Engineer: The target is an AAA domain-containing protein from Halomonas, possibly just one domain of it. Its sequence is: MSVVIVYGEQGSGKSPLTESLTRLYRLANVVDEWDGKSPSVTDMGNLPGGCLVLTNAEVAVCQEHSTIYLHVEQAKALVAKVRSAA

The starting design is a 78-residue minibinder with this sequence: SPTIDELIDRFVAVLRRRGADEVVAVLEREDSPELSEIAEQLSLYREAAERAGGEASDDEIELALREQVRFFLRVANA

Structure prediction before any mutation:
């Protein structure tokens, strides 16, 4: 299952992106304010339907395949395309 | 527009010119699981951009590739 980790400093605008990103990546679960430790990336990858993860922690993760790391500015640019496509 | 594999080849060529030989060696191993994972991640990013009604530019794909390599190598070196 896919895990998409959006990282960026506190207050950088990660949380408002949640609904759009879960739609675009077809993710069923969300872990907001992930501390970098619990749940583990393996645990999140085992969730049915995948997981969006929002964090301001420095990420040092045990890798599963299909883990995507997006800086918050890349995530904003992706979400902004939805409005441009109208 | 270039395929994901063509973009990866361009990025590896840049790494080689910059002298990042150890990173290149990891990525160029036969049937490299590291490279296969990166290619899959970039494909998922492109699919998300298509669902948003646009396309990921070559620059956006290159940045996404660089971030995946950085995180992969950080974990491998921890």
């Amino acid at each position: 299952m896919s895990v998409v980790i959006v990282y960026g400093e506190q207050g950088s605008g990660k949380s408002p992106l949640t609904e759009s990103l879960t739609r675009l990546y077809r993710l069923a679960n969300v872990v907001d304010e992930w501390d970098g430790k619990s749940p583990s990336v393996t645990d999140m990858g085992n969730l049915p339907g995948g997981c969006l993860v929002l964090t301001n922690a420095e990420v040092a993760v045990c890798q599963e395949h299909s883990t995507i790391y997006l800086h918050v500015e890349q995530a904003k640019a992706l979400v902004a395309k939805v409005r441009s496509a109208a | 527009s270039p395929t994901i594999d063509e973009l990866i080849d361009r990025f590896v060529a840049v790494l080689r010119r910059r002298g990042a030989d150890e990173v290149v060696a990891v990525l160029e191993r036969e049937d490299s699981p590291e490279l296969s994972e990166i290619a899959e991640q970039l494909s998922l990013y492109r699919e998300a951009a298509e669902r948003a009604g646009g396309e990921a530019s070559d620059d956006e794909i290159e940045l996404a590739l660089r971030e995946q390599v950085r995180f992969f190598l950080r974990v491998a070196n921890a």

Where does it sit on the target?

Analyst: The binder's third and fourth helices cover a surface that runs from the target's helical residues L24, Y25, Q74, L78, K81 and V82 across to its strand residues Y7, I68, Y69 and L70 and loop residues V59 and V61. All the structures and binding effects I describe come from computational prediction, not from laboratory measurement.

Engineer: Take the starting design as the running best. How does the V75L mutant compare with it in binding?

Analyst: It is predicted to bind comparably. V75, on the binder's fourth helix, rests against target V61. Leucine keeps that contact and also reaches target Q63, but a hydrocarbon side chain probably gains little from brushing a polar residue. The running best keeps its valine.

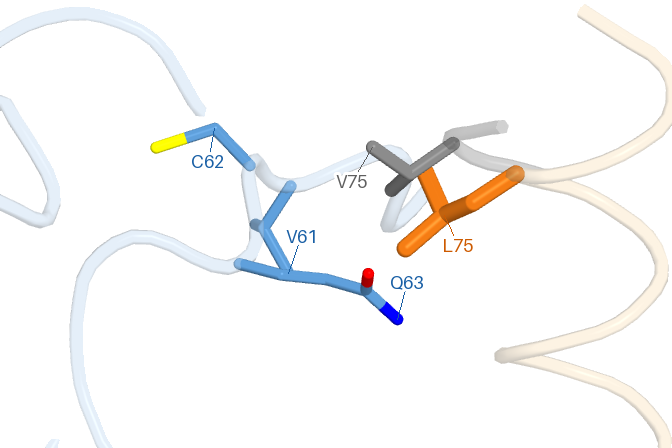
V75L near target V61, C62 and Q63, with the old side chain in gray, the new one in orange and the target's residues in blue. Each close-up shows one of several predicted models, with close polar atoms joined by dashes; some don't hold up in repeat predictions, and the text doesn't count them.

Engineer: Does A52H impair binding?

Analyst: Yes, the prediction is that it does. A52, on the binder's third helix, nestles among target L24, K81 and V82. The histidine mutant cannot be placed reliably on the target, so I can't describe its contacts. My inference is that a bulky, polar ring does not fit where a methyl group sits. Alanine stays.

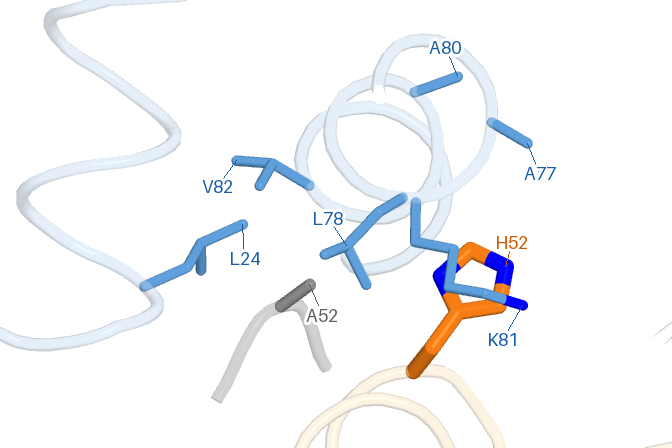
A52H, laid onto the earlier design's pose, with target L24, A77, L78, A80, K81 and V82.

Engineer: Is binding worse or better with R51A?

Analyst: Worse, as modelled. The binder's R51, also on the third helix, lies along target L24 and R26 and hydrogen-bonds to the L24 backbone. Alanine can supply neither the reach nor the bond, and the mutant has no dependable bound arrangement. Those interactions seem to outweigh any repulsion between R51 and the target's equally positive R26, and the arginine is retained.

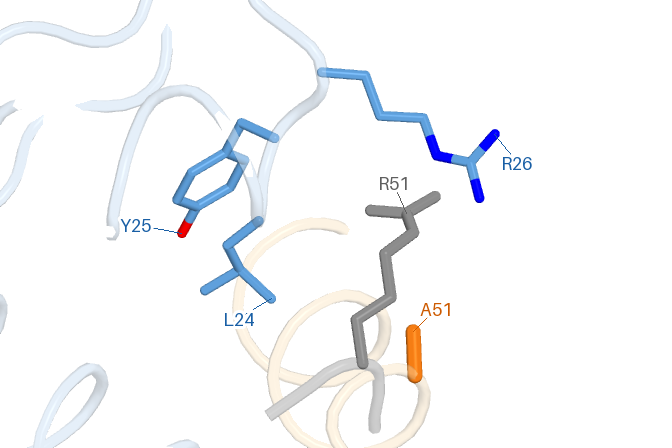
R51A beside target L24, Y25 and R26.

Engineer: Evaluate the effect of A49I on affinity.

Analyst: Predicted affinity increases greatly. Alanine at this third-helix position touches only target K81, whereas isoleucine reaches both K81 and L78. The likely benefit is a larger hydrophobic surface buried against the leucine and the hydrocarbon stem of the lysine.

The rest of the helix adjusts too. Binder Q41 gains a hydrogen bond to the backbone of target Y69, and binder Y45 settles against target Q74 and bonds to its backbone. In exchange, the binder's E37 loses its bond to target S66, its Q41 leaves I68 and its A48 leaves L24. The gain may reflect this reseating as well as the new contact. A49I becomes the running best.

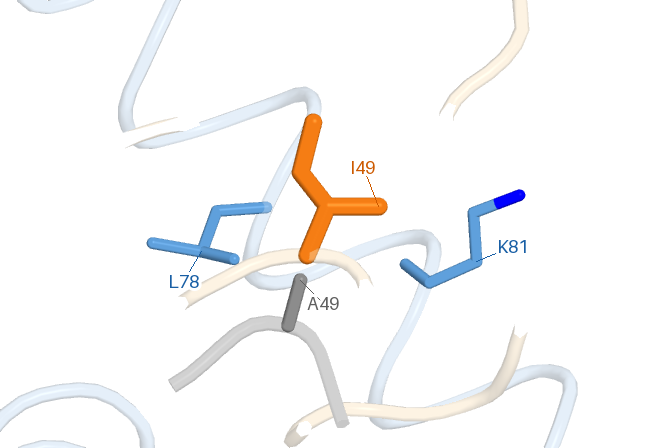
A49I with target L78 and K81.

Engineer: What is your best estimate for R51Y: does it strengthen, weaken or preserve binding?

Analyst: It weakens predicted binding by a wide margin. Tyrosine makes a hydrogen bond to target R26 but gives up arginine's packing against target L24 and its bond to that residue's backbone. Binder A52 also loses touch with L24. The new bond apparently cannot make up for releasing that leucine, so the mutation is dropped.

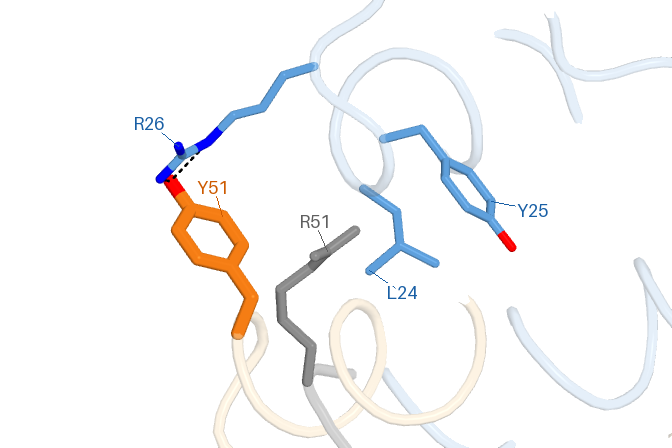
R51Y alongside target L24, Y25 and R26.

Engineer: With I49 now in place, how does R51A compare with the running best?

Analyst: It is expected to bind far worse. The side chain that holds target L24 is gone, and again no trustworthy bound structure emerges. The isoleucine does not appear to make the binder's R51 dispensable, and R51 stays.

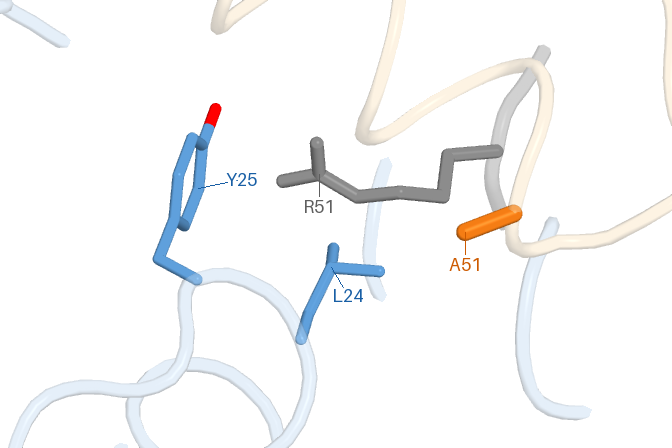
R51A next to target L24 and Y25.

Engineer: Does E60Q impair binding?

Analyst: Yes, severely, according to the prediction. E60, on the binder's fourth helix, forms a salt bridge with target K81. Glutamine is nearly the same size but neutral, and the mutant's position on the target becomes uncertain. Since the shape hardly changes, the negative charge is probably what matters. The running best keeps E60.

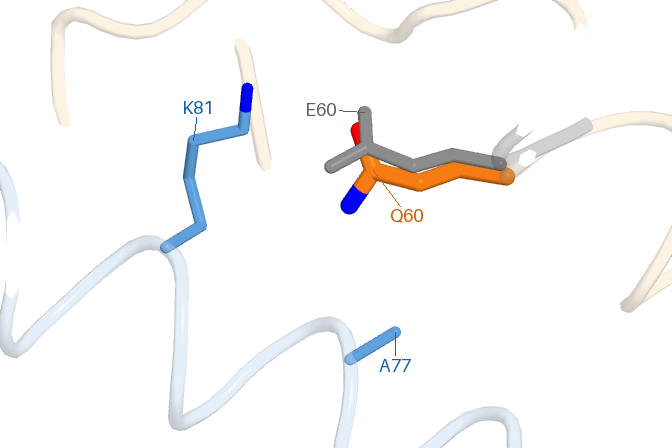
E60Q, superimposed on the earlier design's pose, with target A77 and K81.

Engineer: Is binding worse or better with A52M?

Analyst: Much worse, by the calculation. Methionine is flexible and hydrophobic, in principle a match for target L24 and V82, yet this mutant also lacks a reliable docked structure. Histidine and methionine differ in chemistry but are both much larger than alanine, which points to a shortage of room. The binder's A52 remains.

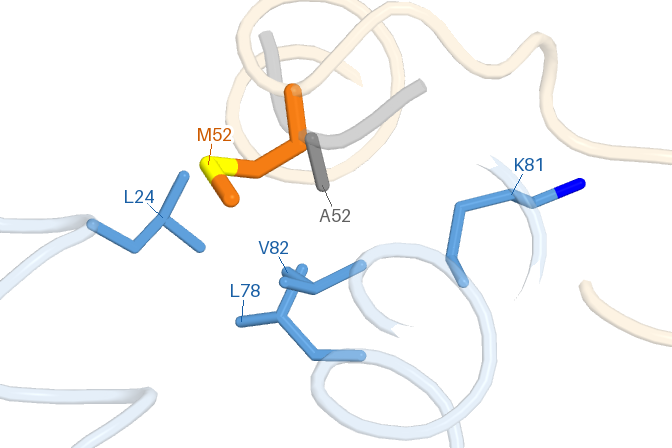
A52M, placed on the earlier design's pose, among target L24, L78, K81 and V82.

Engineer: What does E67Y do to affinity?

Analyst: It has no discernible effect on predicted affinity. In the running best, E67 on the binder's fourth helix leans against target H71. Tyrosine keeps that contact and extends to target E73 and Q74, while binder L63 loses its own contact with E73. That looks like an even trade on a polar surface, and the mutation is not carried forward.

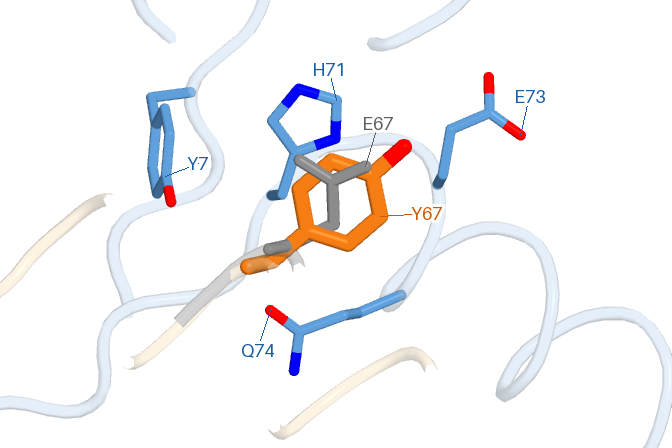
E67Y with target Y7, H71, E73 and Q74.

Engineer: Would you estimate that E55P strengthens, weakens or preserves binding?

Analyst: It strengthens binding, by the computed estimate. Position 55 lies in the loop between the binder's third and fourth helices. Its backbone hydrogen-bonds to target K81 with either residue, so the direct contact doesn't explain the gain. Elsewhere, binder E60 now packs against target K81, binder Q68 against target Q74, and binder V75 once more against target V61. Proline restricts backbone motion and may steady the loop in a shape that seats the fourth helix better. The running best now carries A49I and E55P.

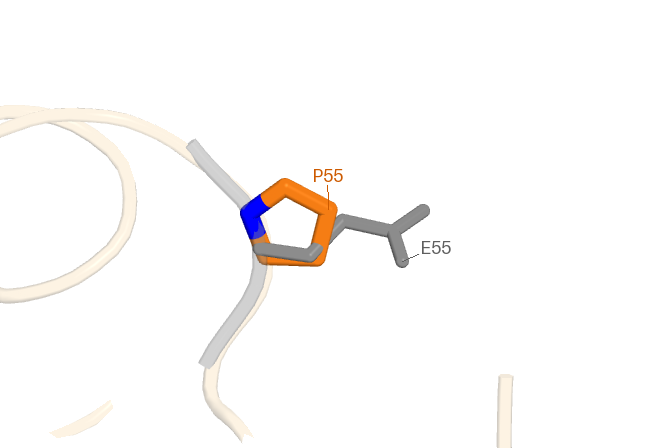
E55P, with no target residue near enough to be drawn.

Engineer: How does the F71I mutant compare with that running best?

Analyst: Its predicted binding is far poorer. F71, on the binder's fourth helix, spans a hydrophobic patch formed by target Y7, V59, V61 and Y69. Isoleucine keeps Y7 and V61 but loses V59 and Y69. Binder R51 also loses its bond to the target L24 backbone, and binder Q68 parts from target Q74. A branched side chain seems unable to cover what the flat ring does, so phenylalanine stays.

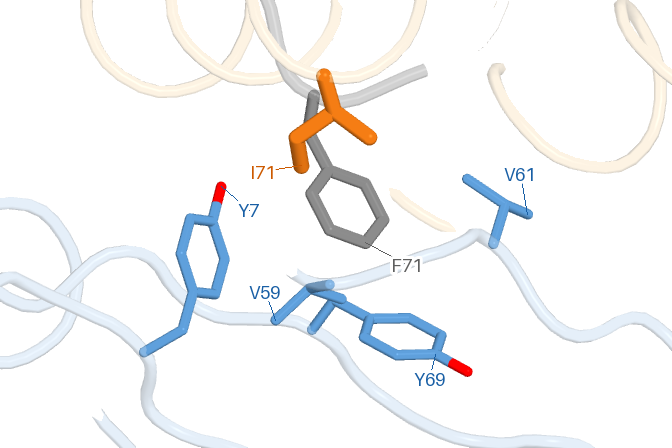
F71I amid target Y7, V59, V61 and Y69.

Engineer: Does F71Y impair binding?

Analyst: Yes, modelled binding is badly impaired. Tyrosine still touches target Y7 and V59 and adds a hydrogen bond to the V59 backbone, but it loses V61 and Y69. Packing of binder E60 against target K81 and of binder Q68 against target Q74 also goes. Accommodating the hydroxyl may pull the ring out of place, so being aromatic is not enough. F71 is kept.

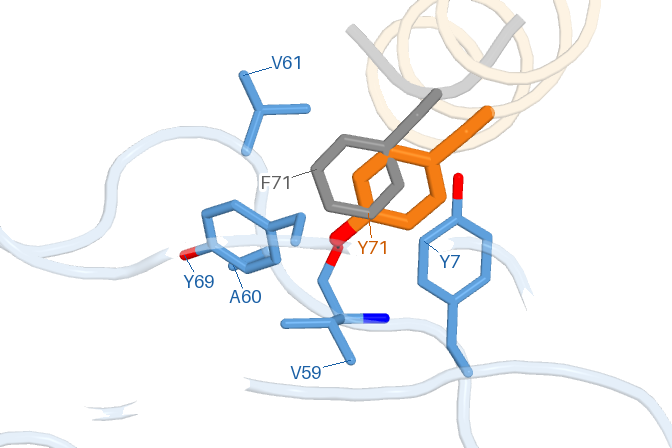
F71Y with target Y7, V59, A60, V61 and Y69.

Engineer: Is binding worse or better with Q68A?

Analyst: Far worse, in the prediction. Q68, on the binder's fourth helix, hydrogen-bonds to the backbone of target Y69 and to target Q74, and also lies against Q74. Alanine makes no lasting contact, and binder A64 loses Q74 too. Glutamine's amide can both donate and accept hydrogen bonds, which plausibly suits it to linking the target's strand and helix. It stays in the running best.

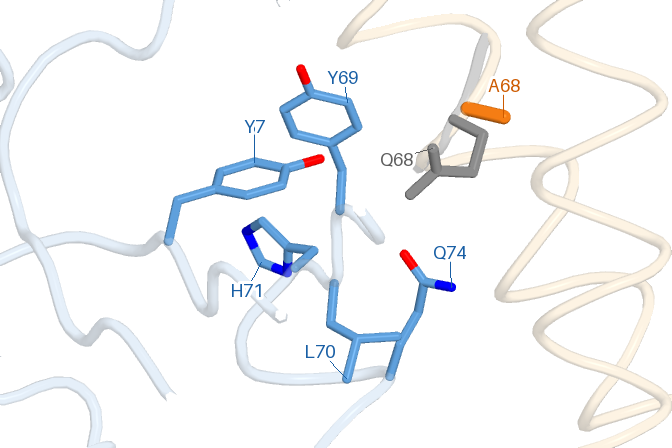
Q68A near target Y7, Y69, L70, H71 and Q74.

Engineer: How do you evaluate the effect of E37T on affinity?

Analyst: Computed affinity is essentially unchanged. E37, on the binder's third helix, touches the target in the starting design but has no persistent contact in the running best, and threonine has none either. Binder R51 is no longer close to target R26, and binder Q68 loses its packing against target Q74, with no evident net effect. E37T is not adopted.

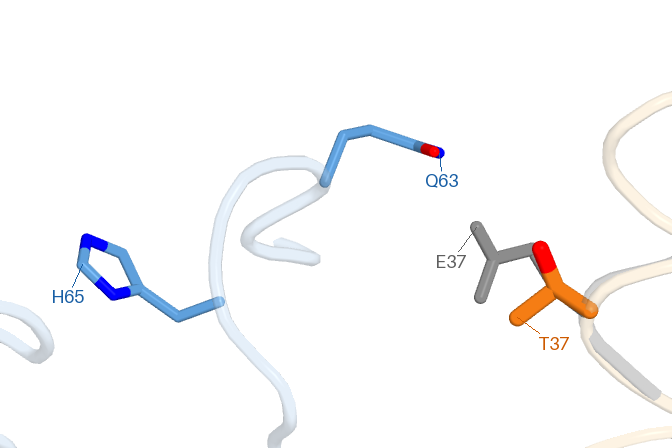
E37T with target Q63 and H65.

Engineer: And your best estimate for E37D: stronger, weaker or the same?

Analyst: Weaker, by the predicted result. Aspartate only grazes target V61, while binder A64 and Q68 both lose their packing against target Q74. The local contacts don't explain this well. Aspartate is a poor helix former, but threonine is not a good one either and is tolerated, so the cause remains open. Glutamate stays.

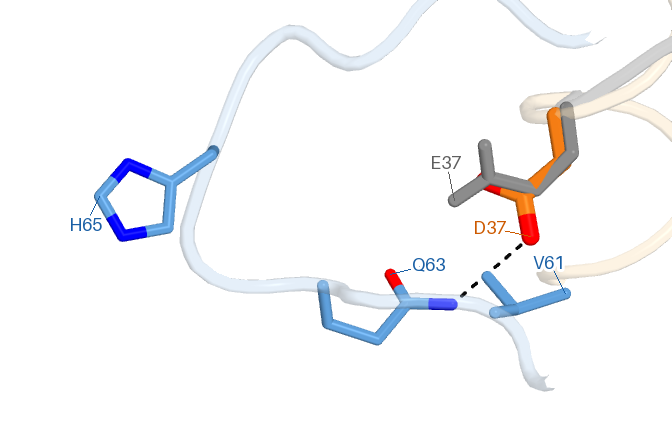
E37D near target V61, Q63 and H65.

Engineer: How does G54W compare with the running best?

Analyst: It is predicted to bind much worse. G54, in the binder's loop just before P55, only skims target K81. With tryptophan there is no credible bound structure to inspect. Glycine takes up little room and allows backbone angles that other residues resist, so the large ring could either crowd the target or distort the turn. The running best keeps G54.

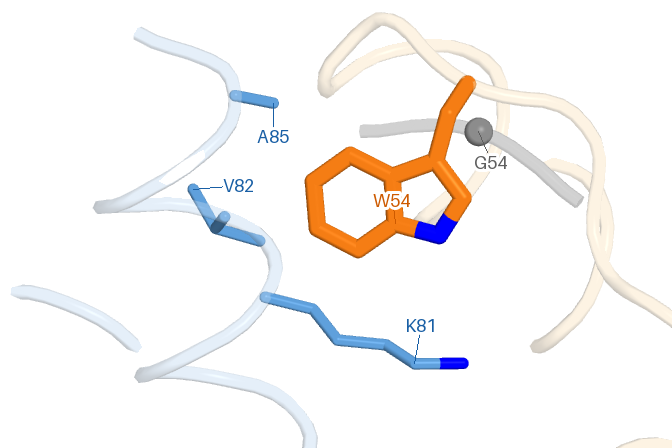
G54W beside target K81, V82 and A85.

Engineer: Does F71V impair binding?

Analyst: Yes, the expected loss is large. Like isoleucine, valine touches target Y7 and V61 but misses V59 and Y69. Binder Q68 also loses its hydrogen bonds to target Y69 and Q74, and binder A64 slips away from Q74. Every replacement tried at this position loses Y69, suggesting that phenylalanine's fit across the whole patch is what counts. F71V is discarded.

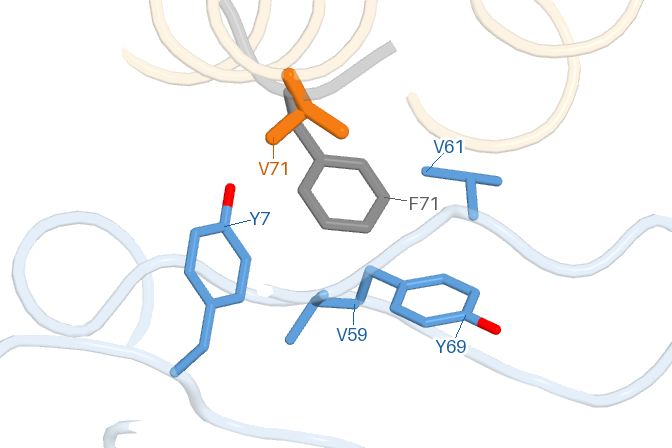
F71V with target Y7, V59, V61 and Y69.

Engineer: Which design is best overall?

Analyst: The one with A49I and E55P. It is predicted to bind far better than the starting design, and its interface is modelled with confidence. Its sequence is: SPTIDELIDRFVAVLRRRGADEVVAVLEREDSPELSEIAEQLSLYREAIERAGGPASDDEIELALREQVRFFLRVANA

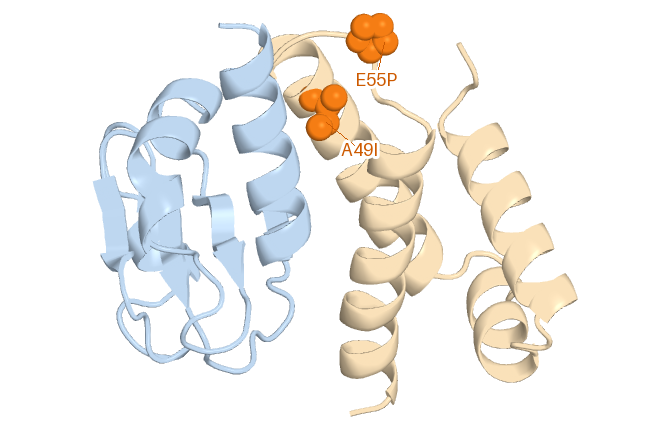
The whole final complex, with the target in pale blue, the binder in pale orange and the side chains that differ from the start as orange spheres.

Engineer: So what does this target want from a binder?

Analyst: The predictions favor hydrophobic side chains sized to their sites. On the binder, that means isoleucine at 49 against target L78 and K81, a small alanine at 52 among target L24, K81 and V82, and phenylalanine at 71 across target Y7, V59, V61 and Y69.

They also favor specific polar partners: arginine at 51 for the target's L24 backbone, a negative charge at 60 for its K81, and glutamine at 68 for its Y69 backbone and Q74. The binder's connecting loop does best with glycine at 54 and proline at 55.

The binder tolerates leucine at 75, tyrosine at 67 and threonine at 37 without predicted gain. The changes to avoid are bulk at 52 or 54, a smaller or hydroxyl-bearing side chain at 71, aspartate at 37, and loss of the polar interactions at 51, 60 and 68. At 51 and 71, a new hydrogen bond does not compensate in the predictions for the contacts it displaces.